# Fitting a nanobody to the strands of a beta-propeller protein

A tryptophan sits at the heart of this site, in a strand that continues through a histidine, a threonine and an aspartate. The target is a PQQ-binding-like beta-propeller repeat protein from Streptomycetaceae, and the binder is a 117-residue nanobody. All structures and binding effects here are computed, not observed.

Target sequence: MYAGAVHHGHGLQPGGAYVVRRSANGAVRWQHRSDHPVTALETDGDTVYAACNSGALTALDAGDGTVRWHTDLAVDGAPTAALSLAVTPRGRLLVGAVDGRVLECAL

Starting nanobody: EVQLVESGGGLVQPGGSLTLSCAASGFTFSTYSMAWYRQAPGKKRELVAFISSDGSTNYMDSVKGRFTISRDNAKNSVYLQMNSLRAEDTAVYYCAAQPPNRPPDSWGQGTLVTVSS

Predicted starting complex, target first:
């Protein structure tokens, strides 16, 4: 079970935003700290994709939370950020950007 | 043909410094993001430092304040300045290139960094 603890004024603690994996009984399995609030989460089972309001998109190992890769989202060279994420059955990551565009990231 | 060639690895004592270099060819360097990854024995490869085409950077927490990634688009090169080295920094370091909005699609052969007292 995966959760970002980013909430509007009550999910954040000093030290910023994070992505946490919990077991079914609520015990923390791992935690990844982010410099900015996490605004979207998605997973394909092996990788957890976390998007921040900064425009960061980070791919985390689902098992131990290590960073597999990172990118800063942009459309036509201009910075953007994700409002939503979806993993397609064919293994593509779709990003709903704040400017209304849909980006496709090869996985 | 994309090529990434790392250099600068070696043996260093704890507290020492090293600079890794990566020379790139075969793609439009200025439009790509570049990164350094590392893989210690028995561990998964993990991101160390990232630099976007516009110069924005991101670092893993354990290297913040000690490592600095930089790029020189005129020389098609990316660098990792590693200071205050610790035993846990021992790993093979890989240069990686990634197009905008995508995971890395090209990797170097790696350069070994050993930090040993």
């Amino acid at each position: 079970m995966y959760a970002g603890a980013v909430h509007h004024g009550h999910g954040l603690q000093p030290g910023g935003a994070y992505v946490v994996r919990r077991s079914a009984n609520g015990a923390v399995r791992w935690q990844h700290r982010s410099d900015h609030p996490v605004t979207a989460l998605e997973t394909d089972g092996d990788t957890v994709y976390a998007a921040c309001n900064s425009g960061a998109l980070t791919a985390l190992d689902a098992g131990d939370g290590t960073v597999r890769w990172h990118t800063d989202l942009a459309v036509d060279g201009a910075p953007t950020a994700a409002l939503s994420l979806a993993v397609t059955p064919r293994g593509r990551l779709l990003v709903g950007a704040v400017d209304g565009r849909v980006l496709e990231c090869a996985l | 043909e994309v090529q990434l060639v790392e250099s600068g690895g070696g043996l260093v004592q704890p507290g020492g410094s090293l600079t890794l270099s990566c020379a790139a060819s075969g793609f439009t360097f200025s439009t790509y993001s570049m990164a350094w990854y590392r893989q210690a024995p028995g561990k998964k490869r993990e991101l160390v430092a990232f630099i976007s085409s516009d110069g924005s950077t991101n670092y893993m927490d354990s290297v913040k304040g000690r490592f600095t990634i930089s790029r020189d688009n005129a020389k098609n090169s990316v660098y990792l300045q590693m200071n205050s080295l610790r035993a846990e920094d021992t790993a093979v370091y890989y240069c990686a290139a990634q197009p905008p909005n995508r995971p890395p699609d090209s990797w170097g052969q790696g350069t070994l960094v050993t930090v040993s007292s």

Numbering runs sequentially along each chain and follows no antibody scheme. In the starting model, the nanobody's CDR3 loop rests Pro103 and Pro104 on that tryptophan, Trp69. From CDR2, Phe50 and Asn58 lie against target His70, while framework lysines pair with target aspartates. Each step makes a swap in the template, meaning the best design so far, and is judged against it.

## The loops along the Trp69 strand

Next to the template, the S52L variant is predicted to bind far worse. Ser52, in CDR2, only grazes target Asp72, and with leucine there the nanobody has no reliable modelled placement. A larger, greasy side chain may be hard to accommodate beside a carboxylate that prefers water.

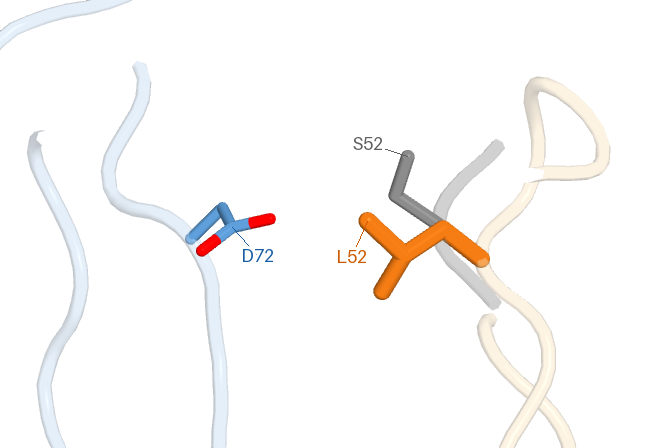
S52L beside target Asp72, with the old side chain in gray, the new one in orange and the target in blue. Dashes in these pictures mark polar contacts in a single prediction; the description keeps to bonds found in a majority of the models.

For N101Q, the computed call is greatly weakened binding. In CDR3, Asn101 leans on target Leu73 and hydrogen-bonds to the backbone of Ala74. Glutamine keeps that bond and adds one from its own backbone to target Thr71, but it leaves Leu73, and binder Pro103 comes off target Ala106. The extra methylene may shift the loop, though the contacts hardly explain so large a drop.

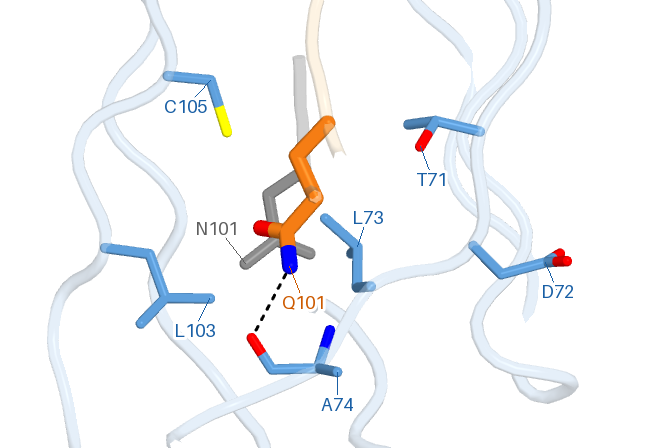
N101Q with target Thr71, Leu73, Ala74 and their neighbors.

With P103F, predicted binding deteriorates sharply. The binder's Pro103 nestles against target Trp69 and Ala106, whereas the phenylalanine variant finds no convincing position. Proline both stiffens a loop and offers a compact ring to an aromatic face, and the swap probably sacrifices that fit.

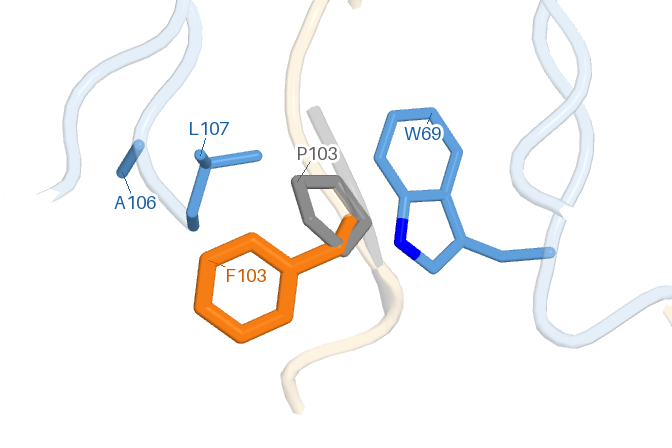
P103F laid onto the earlier design's pose, with target Trp69, Ala106 and Leu107.

Here's what N58Y does: it raises predicted affinity. Both the old and new CDR2 side chains lie against target His70, but tyrosine's broad ring plausibly makes a better partner for the imidazole. Elsewhere, binder Arg102 gains a hydrogen bond to the backbone of target Glu104, and binder Lys44 loses its close packing with target Asp61. The N58Y variant becomes the template.

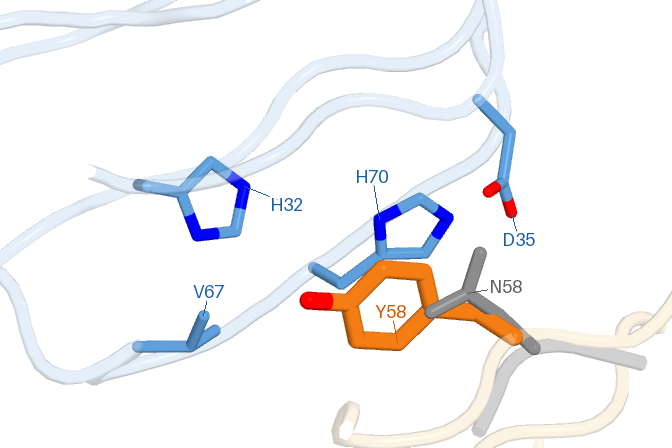
N58Y with target His32, Asp35, Val67 and His70.

## CDR2 and the area around Asp72

Given S53D, the nanobody is expected to bind much less readily. Its Ser53 has no lasting contact with the target, yet the aspartate variant cannot be placed with confidence. Added negative charge might be unwelcome near a site rich in aspartates, but no direct contact accounts for the result.

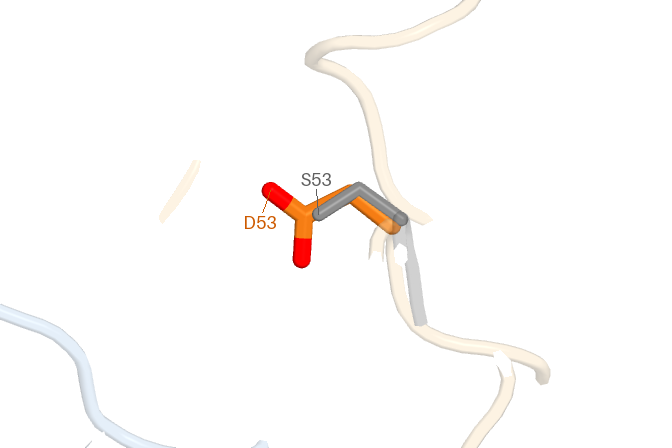
S53D laid onto the earlier design's pose, with no target residue close enough to draw.

As far as modelled binding goes, S52R is detrimental. Where serine only brushes target Asp72, arginine presses against it and forms a salt bridge. The surroundings rearrange: binder Tyr37 trades its backbone bond with target Arg68 for contact with Trp69, and binder Asn101 gains bonds to target Thr71 and Asp72. Meanwhile, binder Phe50 leaves Thr71, and the template's hydrogen bond from Ser56 to Asp72 disappears. Making room for a long side chain seems to cost more than the charge pair returns.

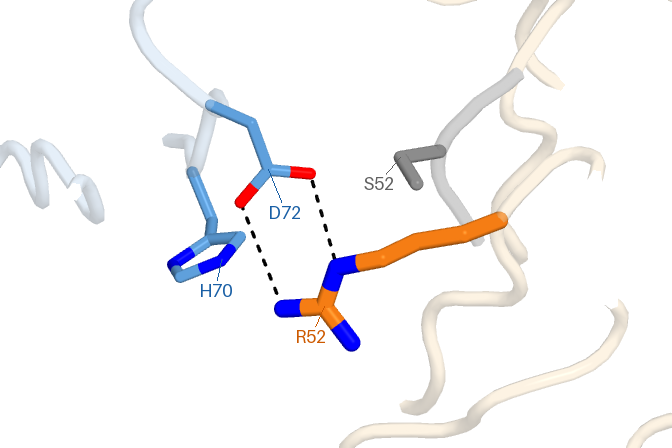
S52R with target His70 and Asp72.

## CDR3 between Leu73 and the target's C-terminus

The N101M variant is predicted to bind about as well as the template. Methionine gives up asparagine's bond to target Ala74, lies against both Leu73 and Ala74, and bonds through its backbone to Thr71. Binder Pro103 shifts from target Ala106 to Leu107, binder Arg102 exchanges its Glu104 bond for contact with Ala106, and binder Ser56 releases Asp72. New hydrophobic contact may offset the lost polar bonds. The template keeps Asn101.

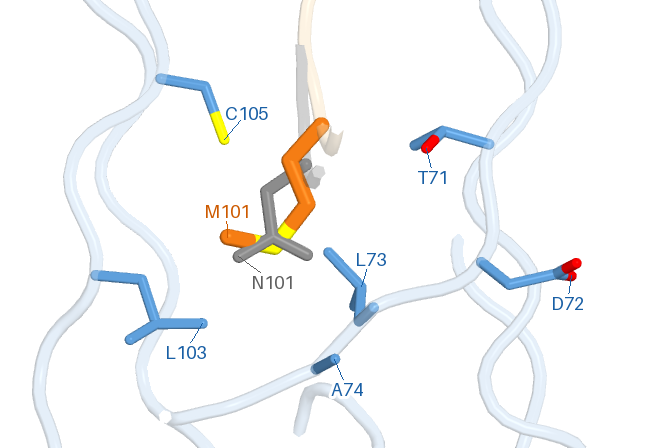
N101M with target Thr71, Leu73, Ala74 and their neighbors.

The computed call on R102S is improved binding. The binder's Arg102 bonds to the backbone of target Glu104, but it also sits near another positive charge, target Arg92. Serine has neither interaction and only skims target Trp69 and Thr71, while neighboring Pro103 adds contact with target Leu107. Relief of repulsion and a better-seated proline are both plausible causes. The template now carries N58Y+R102S.

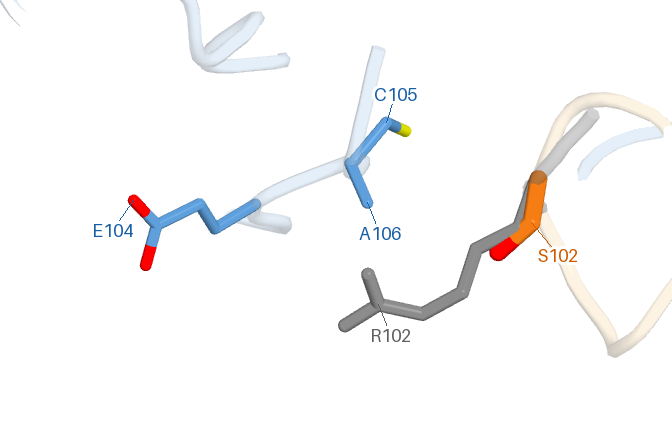
R102S with target Glu104, Cys105 and Ala106.

With P100V, predicted binding stays essentially unchanged. The binder's Pro100 makes no persistent contact, and valine only just reaches target Ala74, apparently too lightly to matter. Proline stays.

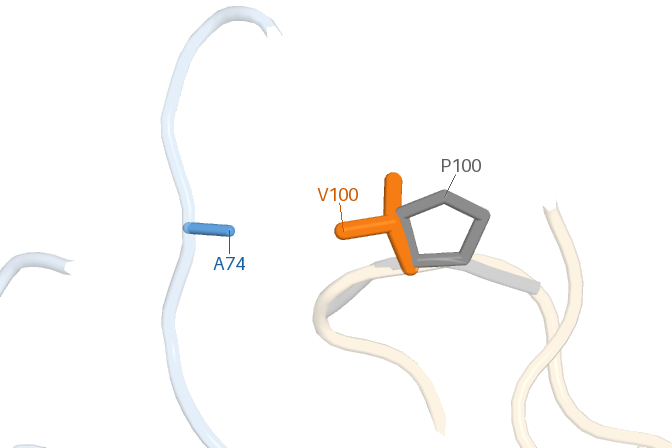
P100V beside target Ala74.

## The CDR1 and CDR2 side

Tried on the updated template, S53D lowers predicted affinity. Neither serine nor aspartate holds a target contact here, but binder Ser56 loses its bond to target Asp72, and the binder's own Asp61 loses a salt bridge to target Arg33. A penalty on both templates suggests an indirect effect, perhaps through charge or the shape of CDR2.

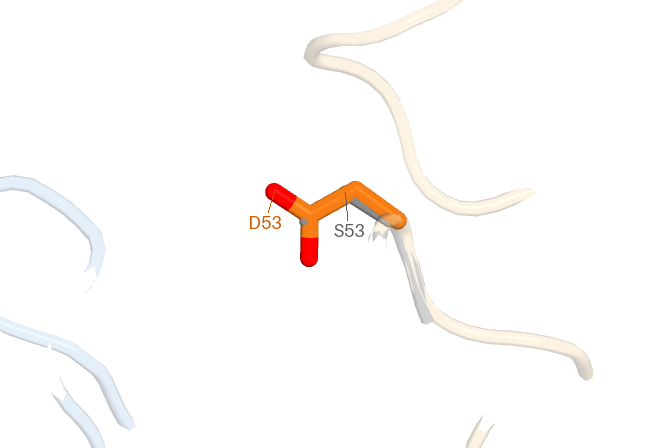
S53D, with no target residue near enough to be shown.

Carrying S33G, the nanobody is expected to bind much as before. This CDR1 position has no regular target partner as either serine or glycine. Framework Leu47 picks up contact with target Trp69 to no clear benefit, and the swap is not kept.

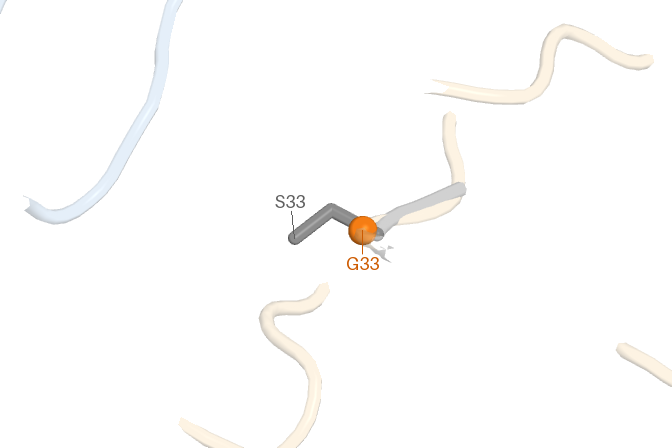
S33G, with no target residue within drawing range.

For modelled binding, S52K is harmful. Lysine turns serine's glancing contact with target Asp72 into close packing, without a salt bridge, and binder Ser56 loses its bond to that aspartate. Framework residues Tyr37, Lys44 and Leu47 gain contacts with target Trp69, Asp61 and Val67, respectively, but these do not compensate. Leucine, arginine and lysine all fall short of serine, which points to size as the shared problem.

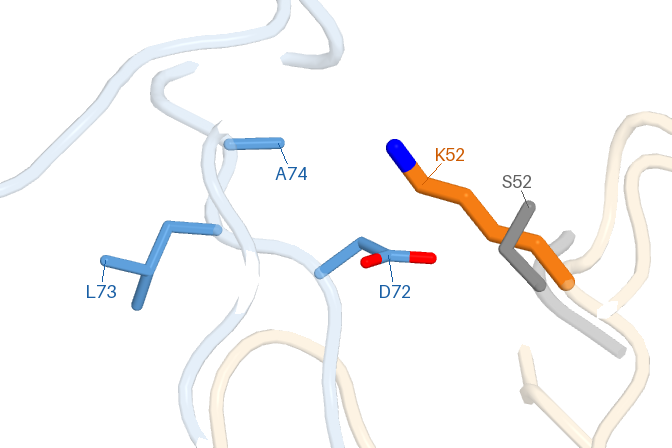
S52K with target Asp72, Leu73 and Ala74.

Compared with the template, the S56T variant binds about equally well in the prediction. The binder's Ser56 hydrogen-bonds to target Asp72, while threonine makes only faint contact despite keeping a hydroxyl. That bond therefore looks dispensable, and its loss alone is unlikely to explain the results at binder positions 52 and 53. Serine remains.

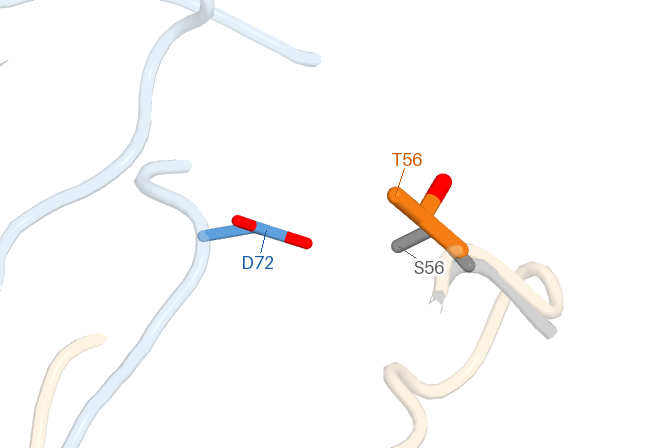
S56T beside target Asp72.

## Contacts from Trp69 to Ala74

For Y58A, the computed verdict is severely weakened binding. Alanine removes the binder ring that rests on target His70, and no trustworthy complex emerges. Tyrosine ranks above asparagine and far above alanine, which supports the idea that covering this histidine matters.

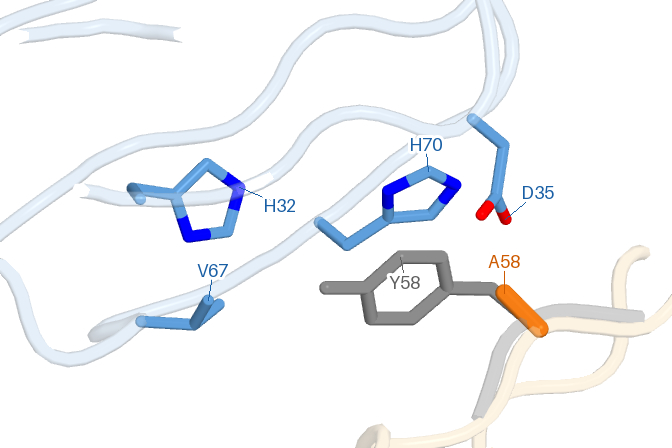
Y58A laid onto the earlier design's pose, with target His32, Asp35, Val67 and His70.

With P103Y, predicted binding falls steeply. In this template Pro103 touches target Trp69, Ala106 and Leu107, and the tyrosine variant has no dependable docked position. Like phenylalanine, it probably brings too much bulk while removing proline's restraint on the loop.

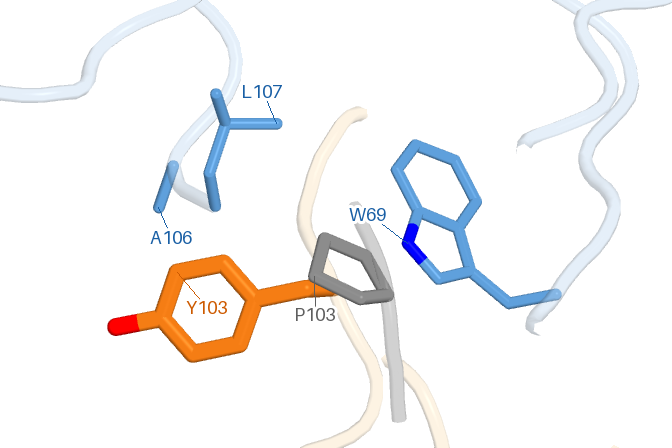
P103Y laid onto the earlier design's pose, with target Trp69, Ala106 and Leu107.

What N101Y does is lower the expected affinity. Tyrosine preserves asparagine's contact with target Leu73 and its bond to the Ala74 backbone, and adds packing against Ala74 and Cys105. Binder Pro103 loses target Ala106, but that also happens with the tolerated methionine, so the contacts leave this decline unexplained.

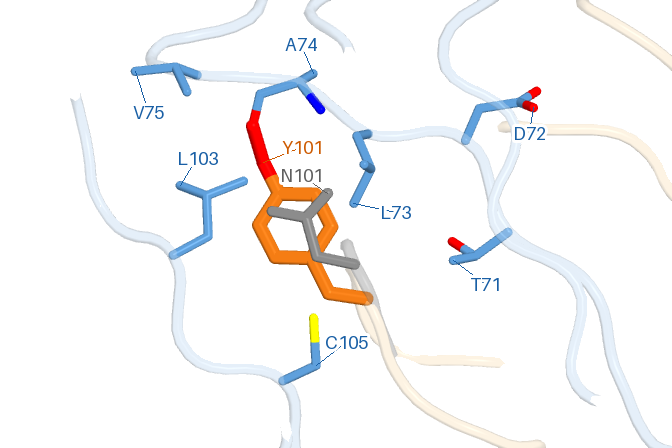
N101Y with target Leu73, Ala74, Cys105 and their neighbors.

With S56N in place, the nanobody is predicted to bind about as before. Asparagine merely brushes target Asp72 where serine forms a hydrogen bond, and the salt bridge from binder Asp61 to target Arg33 lapses. Neither interaction appears essential, and the template stays as it is.

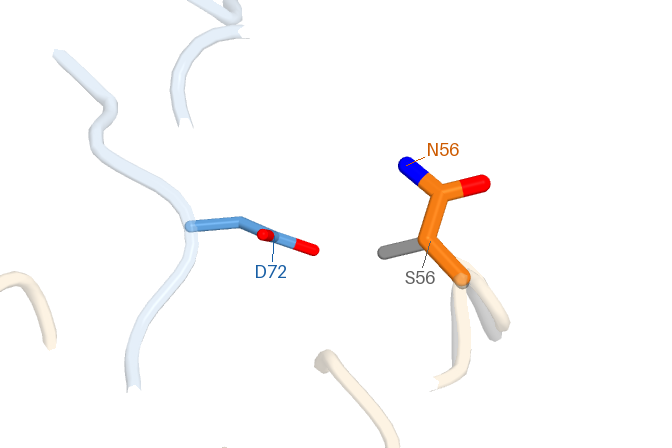
S56N beside target Asp72.

## The interface as a whole

The best design is N58Y+R102S, which is predicted to bind far better than the starting nanobody.

Final sequence: EVQLVESGGGLVQPGGSLTLSCAASGFTFSTYSMAWYRQAPGKKRELVAFISSDGSTYYMDSVKGRFTISRDNAKNSVYLQMNSLRAEDTAVYYCAAQPPNSPPDSWGQGTLVTVSS

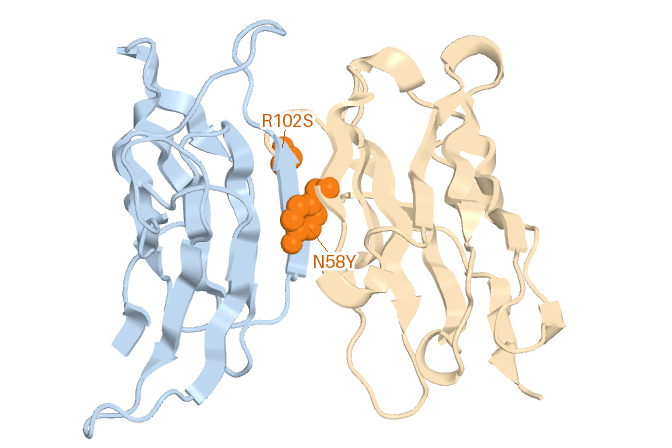
The final complex, with the target in pale blue, the binder in pale orange and the changed side chains, Tyr58 and Ser102, as orange spheres.

The predictions favor a binder that covers target Trp69 and His70 with rings of suitable size. Compact prolines at binder positions 103 and 104 meet the tryptophan, while aromatic Phe50 and Tyr58 meet the histidine. Around them, binder Tyr37 and Gln98 bond to the strand's backbone, Lys44 pairs with target Asp61 and Asp64, and Lys64 pairs with target Asp35. Of these binder positions, only 58 and 103 are tested by swaps, so the roles of the others rest on the modelled structure.

Nearby, the predictions prefer asparagine or methionine at binder position 101, against target Leu73, and a small, neutral serine at 52 and 102. Positions 33, 56 and 100 tolerate the modest changes tried. The choices to avoid are bulky side chains at 52, aspartate at 53, alanine at 58, glutamine or tyrosine at 101, arginine at 102 near target Arg92, and an aromatic replacement for Pro103.